A binder at this site on the HTH-type transcriptional regulator ImmR faces a mixed surface. Charged side chains, which need polar partners when they lose water, lie beside greasy ones across helices and a long stretch of loop.

The target sequence is: MNQETIGKFIAACRKDKELTQTQLAEKLNITNRAVSKWETGKSIPDASIMLDFCKILGISVNELLSGERIAMENYQKKQKKILWNCSKKQIKPKKA

The starting nanobody, the first parent sequence, is: QVQLQESGGGLVQPGSSLRLSCAASGFDFNNYDMHWVRQAPGKGPEWVSSITGGGSITWYATSVKGRFSISRDNPSKTLYLQMNSLRPEDSAVYYCARKDPSVYSYGLDAADYRGQGTQVTVSS

The two are predicted to dock like this:
């Protein structure tokens, strides 16, 4: 996946969270220049912060490196297990 | 007290359109990614589409891409699924689901709540 596509995805995810580049940088304890470099495709987040970065944006590392949200059908058994657990969890809320 | 209530399903002919709605209450709706999931008789649940909390990013299962459109209206706490060019294989109970914000290790979206579902039947 090219870094320009990743950068645009990062910017879209950040804006969806209503975060400025400065606010995202503050959450990661880095400079906003680093965030700007990611979003313009000049670099990608390094491994030392990648998990925290993905947590803040609500994405997976696979989605970050793909530059897009990943269709759940591409996560074979794990997608079915997670959706199945959700369905079991909801059996209880019929009380409302 | 999280509640999700789907509506808008029905019996339609192939090629028809339907718009599903999901009314949300009991949580801060605009902070949560949302999903549509469907389940046909004799099958496991199938993910259909997702949308981010702010509404700016949407994505779709291959089987519905180009025909279905997910959207949300955060002020009214409502999630939508516009379904166009419906096919018999789209027949299922459709569920609105809220993403579990604690699930992120594998980047999979996982729901912690869903509604009762609304039936969509596409039959000639």
């Amino acid at each position: 996946m090219n870094q320009e596509t990743i950068g645009k995805f990062i910017a879209a995810c950040r804006k969806d969270k209503e975060l400025t580049q400065t606010q995202l940088a503050e959450k990661l304890n880095i400079t906003n220049r680093a965030v700007s470099k990611w979003e313009t495709g000049k670099s990608i987040p390094d491994a030392s912060i990648m998990l925290d970065f993905c947590k803040i944006l609500g994405i997976s590392v696979n989605e970050l490196l793909s530059g897009e949200r990943i269709a759940m059908e591409n996560y074979q058994k794990k997608q079915k297990k997670i959706l199945w657990n959700c369905s079991k969890k909801q059996i209880k809320p019929k009380k409302a | 007290q999280v509640q999700l209530q789907e509506s808008g399903g029905g019996l339609v002919q192939p090629g028809s359109s339907l718009r599903l709605s999901c009314a949300a209450s009991g949580f801060d709706f605009n902070n949560y990614d949302m999903h549509w999931v469907r389940q046909a008789p004799g099958k496991g649940p199938e993910w259909v589409s997702s949308i981010t909390g702010g509404g700016s990013i949407t994505w779709y299962a291959t089987s519905v891409k180009g025909r279905f459109s997910i959207s949300r209206d955060n002020p009214s706490k409502t999630l939508y699924l516009q379904m166009n060019s419906l096919r018999p294989e789209d027949s299922a109970v459709y569920y609105c689901a809220r993403k579990d914000p604690s699930v992120y290790s594998y980047g999979l979206d996982a729901a912690d709540y869903r509604g009762q579902g609304t039936q969509v039947t596409v039959s000639s």

Numbering runs sequentially along each chain, not by an antibody scheme. All structures, and all judgments of whether binding rises, falls or holds, are computed rather than measured.

## Round 1: Gly54

Is the nanobody predicted to bind better with G54F? No, worse. In CDR2, the Gly54 backbone hydrogen-bonds to target Asp16, whereas the variant has no reliable pose. The loop may need glycine's flexibility or small size here.

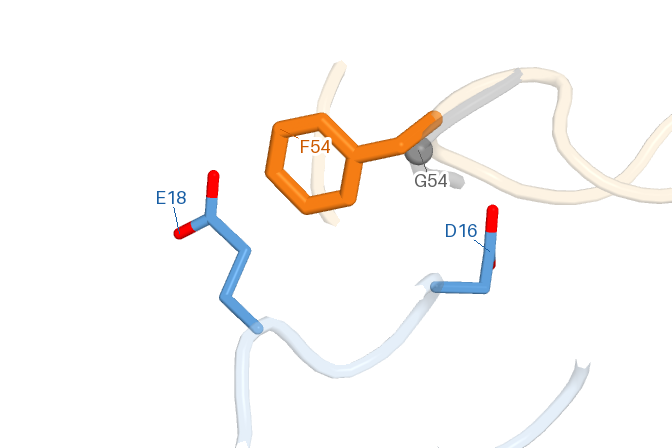
G54F near target Asp16 and Glu18, with the old side chain gray, the new one orange and target residues blue. The close-ups each come from a single predicted structure, whose polar contacts are dashed; a bond that most other predictions lack is treated as absent in the text.

## Round 2: Trp59 and Ala111

Would W59N/A111L be a step backward? No, the prediction is more like standing still. In CDR2, Trp59 lies against target Arg69 and hydrogen-bonds to the Ile70 backbone; asparagine instead bonds to the Arg69 backbone and meets Ala71. In CDR3, Ala111 grazes target Cys86, while leucine reaches Met72 and Trp84. The pose shifts, and opposing effects may cancel. Neither mutation is kept.

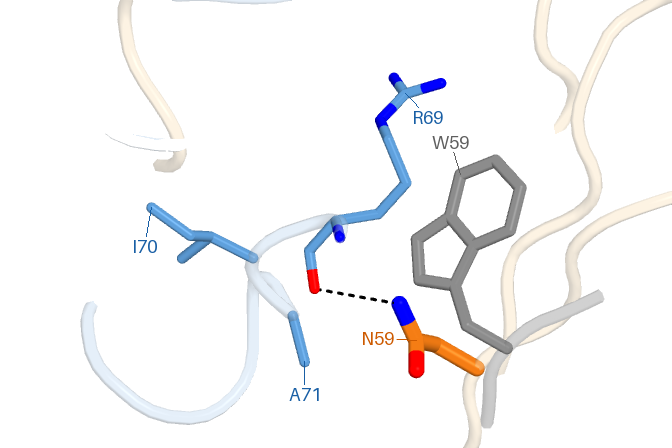
W59N beside target Arg69, Ile70 and Ala71.

## Round 3: Asp33

Is D33G expected to keep, gain or lose binding? It is likely to lose a great deal. Asp33 in CDR1 forms a salt bridge with target Arg69. Glycine offers no charge, which probably explains why no convincing complex emerges.

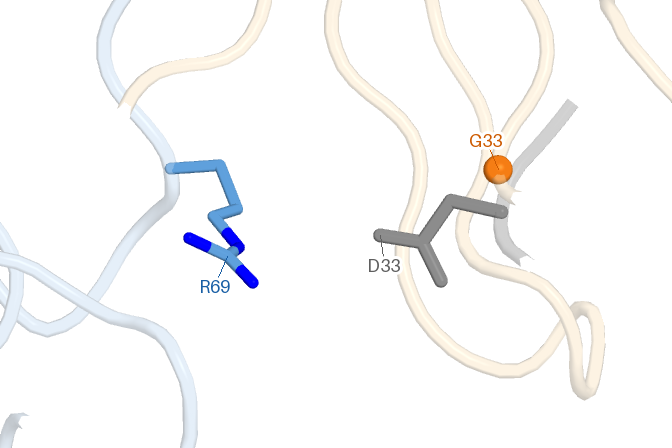
D33G opposite target Arg69.

## Round 4: Thr52

What would you expect T52G to do to binding? Probably weaken it. Thr52 in CDR2 hydrogen-bonds to target Asp16. Glycine lacks the hydroxyl, a plausible reason that the pose becomes uncertain.

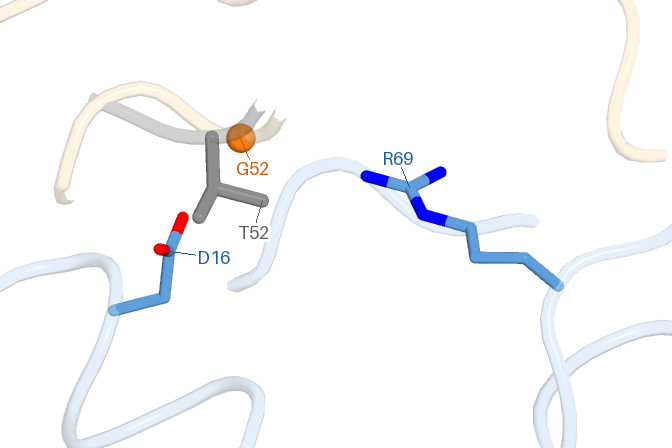
T52G with target Asp16 and Arg69.

## Round 5: Ser50 and Ile57

How does predicted binding shift, if at all, with S50P/I57A? It shifts far downward. In CDR2, Ser50 has no lasting target contact, while Ile57 rests on target Ala12 and Cys13. The variant cannot be placed reliably. Proline may distort the backbone, alanine may leave a gap, or both.

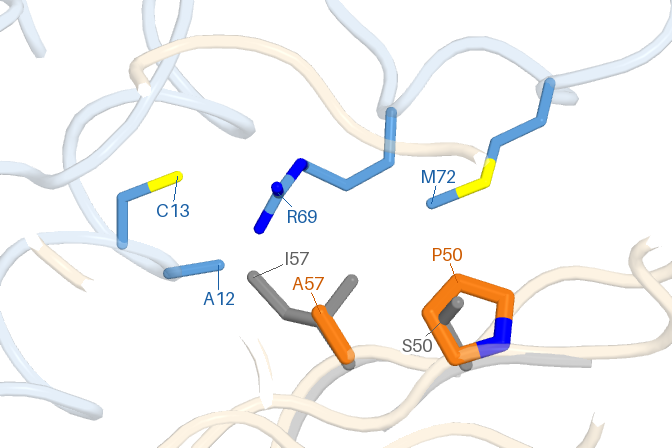
S50P/I57A laid onto the parent's pose, near target Ala12, Cys13, Arg69 and Met72.

## Round 6: Tyr104

Is the nanobody predicted to bind better with Y104W? No, about the same. Tyr104 in CDR3 skims target Ile59 and Ser60, while the larger tryptophan leans on Leu51. That hydrophobic contact brings no evident benefit, and tyrosine stays.

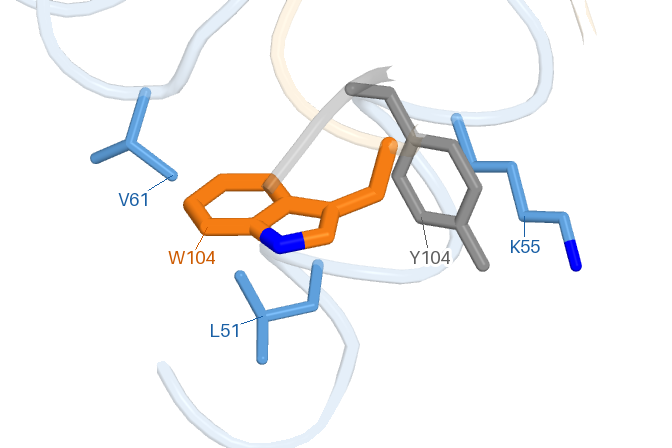
Y104W among target Leu51, Lys55 and Val61.

## Round 7: Gly55 and Gly107

Would G55L/G107Q be a step backward? Yes, predicted binding worsens greatly. The Gly55 backbone in CDR2 hydrogen-bonds to target Asp16, and Gly107 in CDR3 brushes target Ser60. No dependable pose remains; either new side chain could crowd the interface or strain its loop.

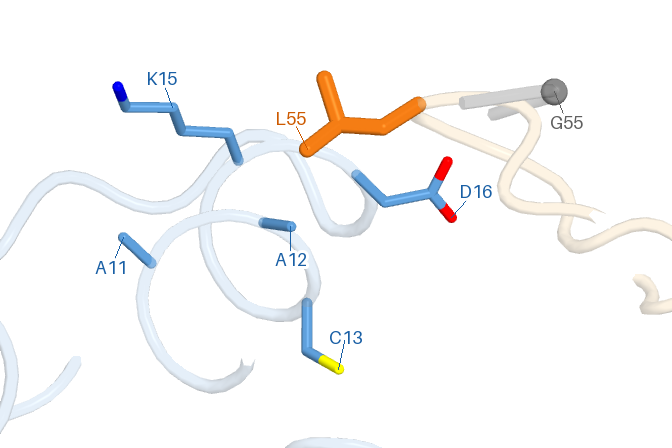
G55L overlaid on the parent's pose, near target Ala12, Lys15 and Asp16.

## Round 8: Asp33

Should we expect D33W to keep, gain or lose binding? It is likely to lose heavily. A bulky neutral ring replaces the salt-bridge partner of target Arg69, and the pose is unresolved. Since glycine also fares badly, the missing charge seems the common cause.

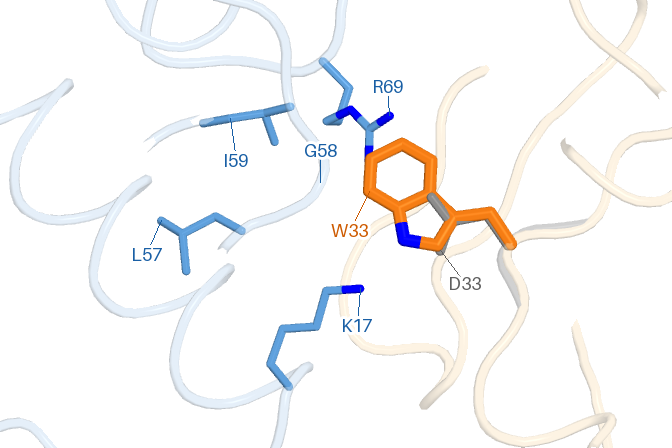
D33W laid onto the parent's pose, near target Lys17, Ile59 and Arg69.

## Round 9: Asp109

What is D109V expected to do to binding? Probably weaken it. Asp109 in CDR3 forms a salt bridge with target Arg69 and touches Met72. Valine yields no trustworthy pose, perhaps because it cannot pair with the arginine's charge.

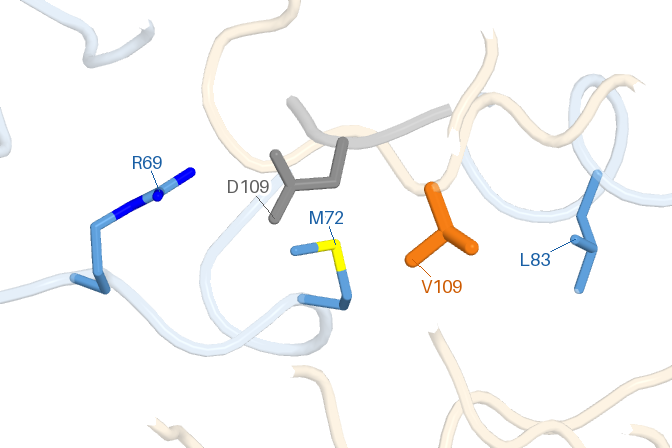
D109V with target Arg69, Met72 and Leu83.

## Round 10: Gly107

Which way, if any, does G107E shift computed binding? Downward. Gly107 has only a glancing contact with target Ser60, and the glutamate variant has no clear placement, so contacts do not explain the loss.

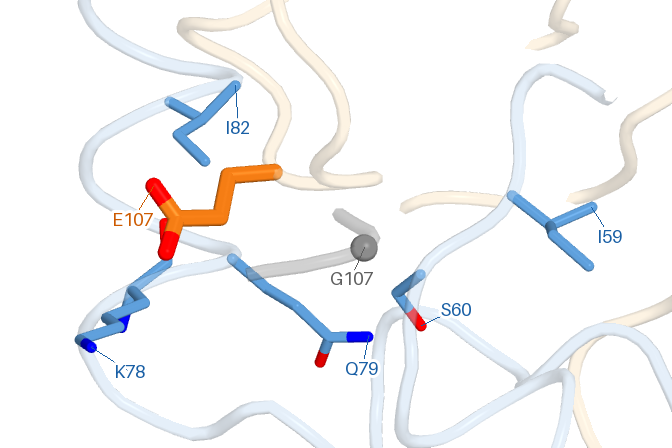
G107E superimposed on the parent's pose, near target Ser60, Gln79 and Ile82.

## Round 11: Ile57

Does the nanobody bind better in the model with I57V? No, far worse. Isoleucine fits against target Ala12 and Cys13, while valine, just one carbon smaller, leaves the pose in doubt. This patch appears to demand a close fit.

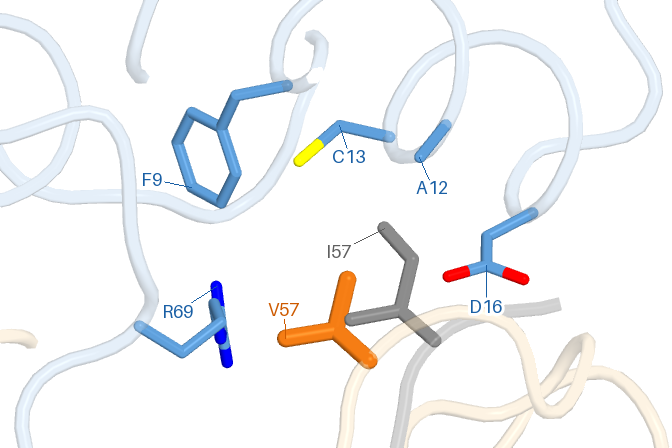
I57V facing target Phe9, Ala12 and Cys13.

## Round 12: Ser56

Would S56I be a step backward? No, a predicted step forward. Ser56 in CDR2 lies against target Asp16, hydrogen-bonding through both hydroxyl and backbone. Isoleucine keeps the backbone bond and spreads across target Ala12, Lys15 and Asp16. The added nonpolar contact plausibly outweighs the lost hydroxyl. S56I enters the parent sequence, unchanged until now.

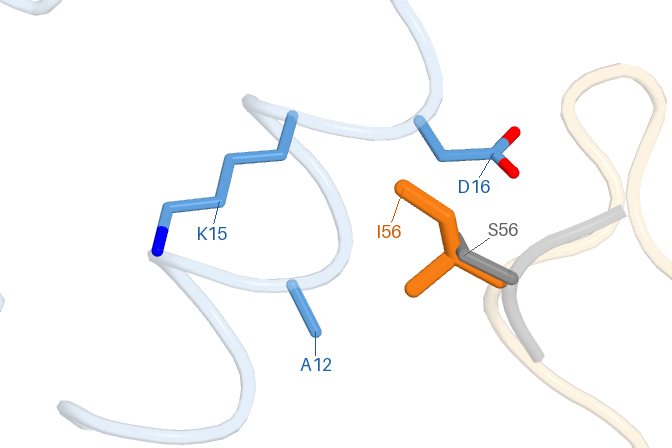
S56I against target Ala12, Lys15 and Asp16.

## Round 13: Ala111

Is A111L expected to keep, gain or lose binding? It is likely to gain a great deal. Ala111 only skirts target Leu83, Cys86 and Ser87, whereas leucine presses against Trp84, probably shielding the ring from water. The pose shifts, binder Ile57 reaches target Phe9, and binder Arg114 hydrogen-bonds to the target's Trp84 backbone. A111L joins the parent sequence.

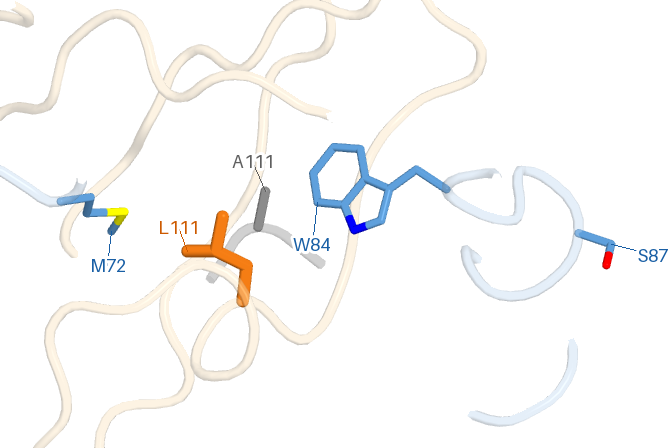
A111L with target Met72, Trp84 and Ser87.

## Round 14: Trp59

What would you expect W59N to do to binding? Probably weaken it. Tryptophan's packing against target Arg69 and bond to the Ile70 backbone give way to an Arg69 backbone bond and contact with Ala71. Other contacts rearrange, with binder Ile57 leaving target Cys13. The small amide seems a poor substitute for the broad ring, a cost that may have masked A111L in round 2. Trp59 stays.

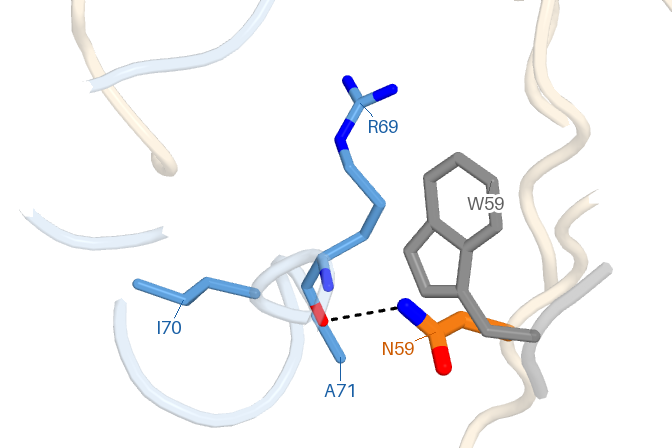
W59N alongside target Arg69, Ile70 and Ala71.

## Round 15: Ile56

How does predicted binding shift, if at all, with I56L? It hardly shifts. Both isomers touch target Lys15 and Asp16 and keep the backbone bond to Asp16, so they appear interchangeable. The pose moves, with binder Tyr113 gaining target Lys92 and binder Ile57 losing target Phe9. The parent sequence is unchanged.

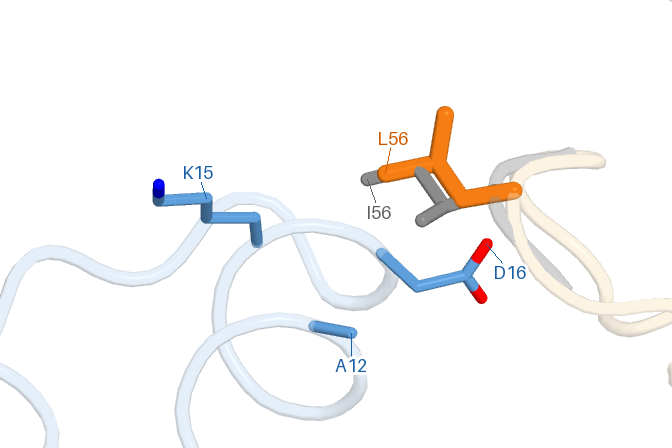
I56L beside target Ala12, Lys15 and Asp16.

## Round 16: Ile56 and Tyr106

Is the nanobody predicted to bind better with I56L/Y106L? Yes, better. Position 56 keeps its contacts. Tyr106 in CDR3 hydrogen-bonds to target Asn62 and touches Ile70 and Tyr75; leucine settles against target Ile70 and Glu73, bonding backbone to backbone with the latter. As the pose shifts, binder framework residues gain contacts with target Asn74 and Trp84. Because I56L alone changes little, Y106L probably drives the gain, perhaps by letting the loop sit closer. Both mutations are kept.

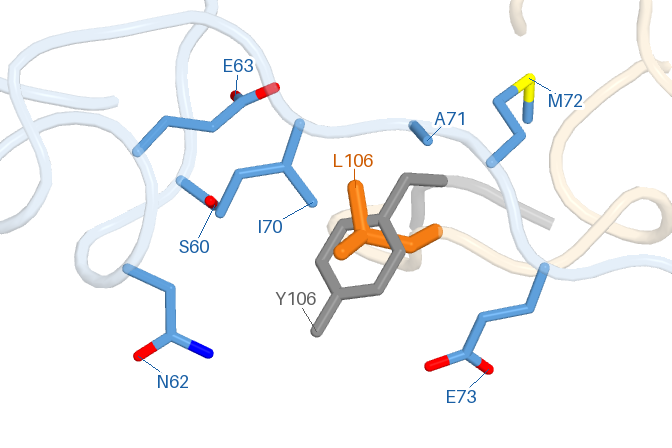
Y106L near target Asn62, Ile70 and Glu73.

## Round 17: Ile57

Would I57V be a step backward for this parent sequence? Yes, predicted binding worsens sharply. Isoleucine sits against target Ala12 and Cys13, while valine scarcely reaches Ala12, Asp16 and Arg69. As in round 11, the shorter side chain seems unable to fill the space. Ile57 stays.

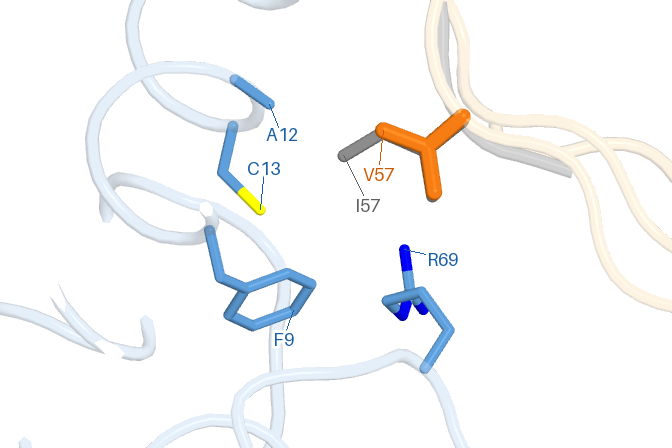
I57V with target Phe9, Ala12, Cys13 and Arg69.

## What the predictions favor

The best design of the series carries S56L/Y106L/A111L. Its predicted binding is far better than the start's, though the interface is modelled with only moderate confidence.

Its sequence is: QVQLQESGGGLVQPGSSLRLSCAASGFDFNNYDMHWVRQAPGKGPEWVSSITGGGLITWYATSVKGRFSISRDNPSKTLYLQMNSLRPEDSAVYYCARKDPSVYSLGLDALDYRGQGTQVTVSS

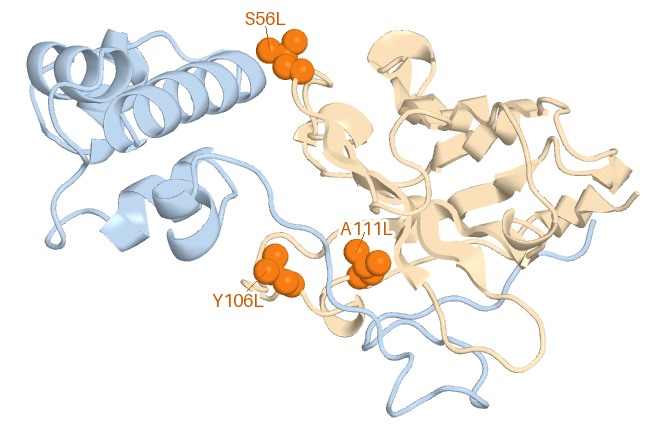
The final complex, with the target pale blue, the binder pale orange and side chains that differ from the start as orange spheres.

So what does ImmR want from a binder? The predictions favor polar partners for its charges. Target Arg69 pairs with an acidic binder Asp33 and lies against aromatic Trp59 of the binder. Target Asp16 takes hydrogen bonds from the binder's Thr52 and the backbone of positions 54 to 56.

Around these anchors, they favor well-fitted aliphatic side chains on the binder: isoleucine at 57, leucine or isoleucine at 56, probably leucine at 106, and leucine at 111, which joins framework Val37, Pro45 and Tyr95 around target Trp84.

They disfavor removing the charge at binder position 33, or at 109 as tested in the starting design, shrinking Thr52, Ile57 or Trp59, and putting phenylalanine at 54 or glutamate at 107.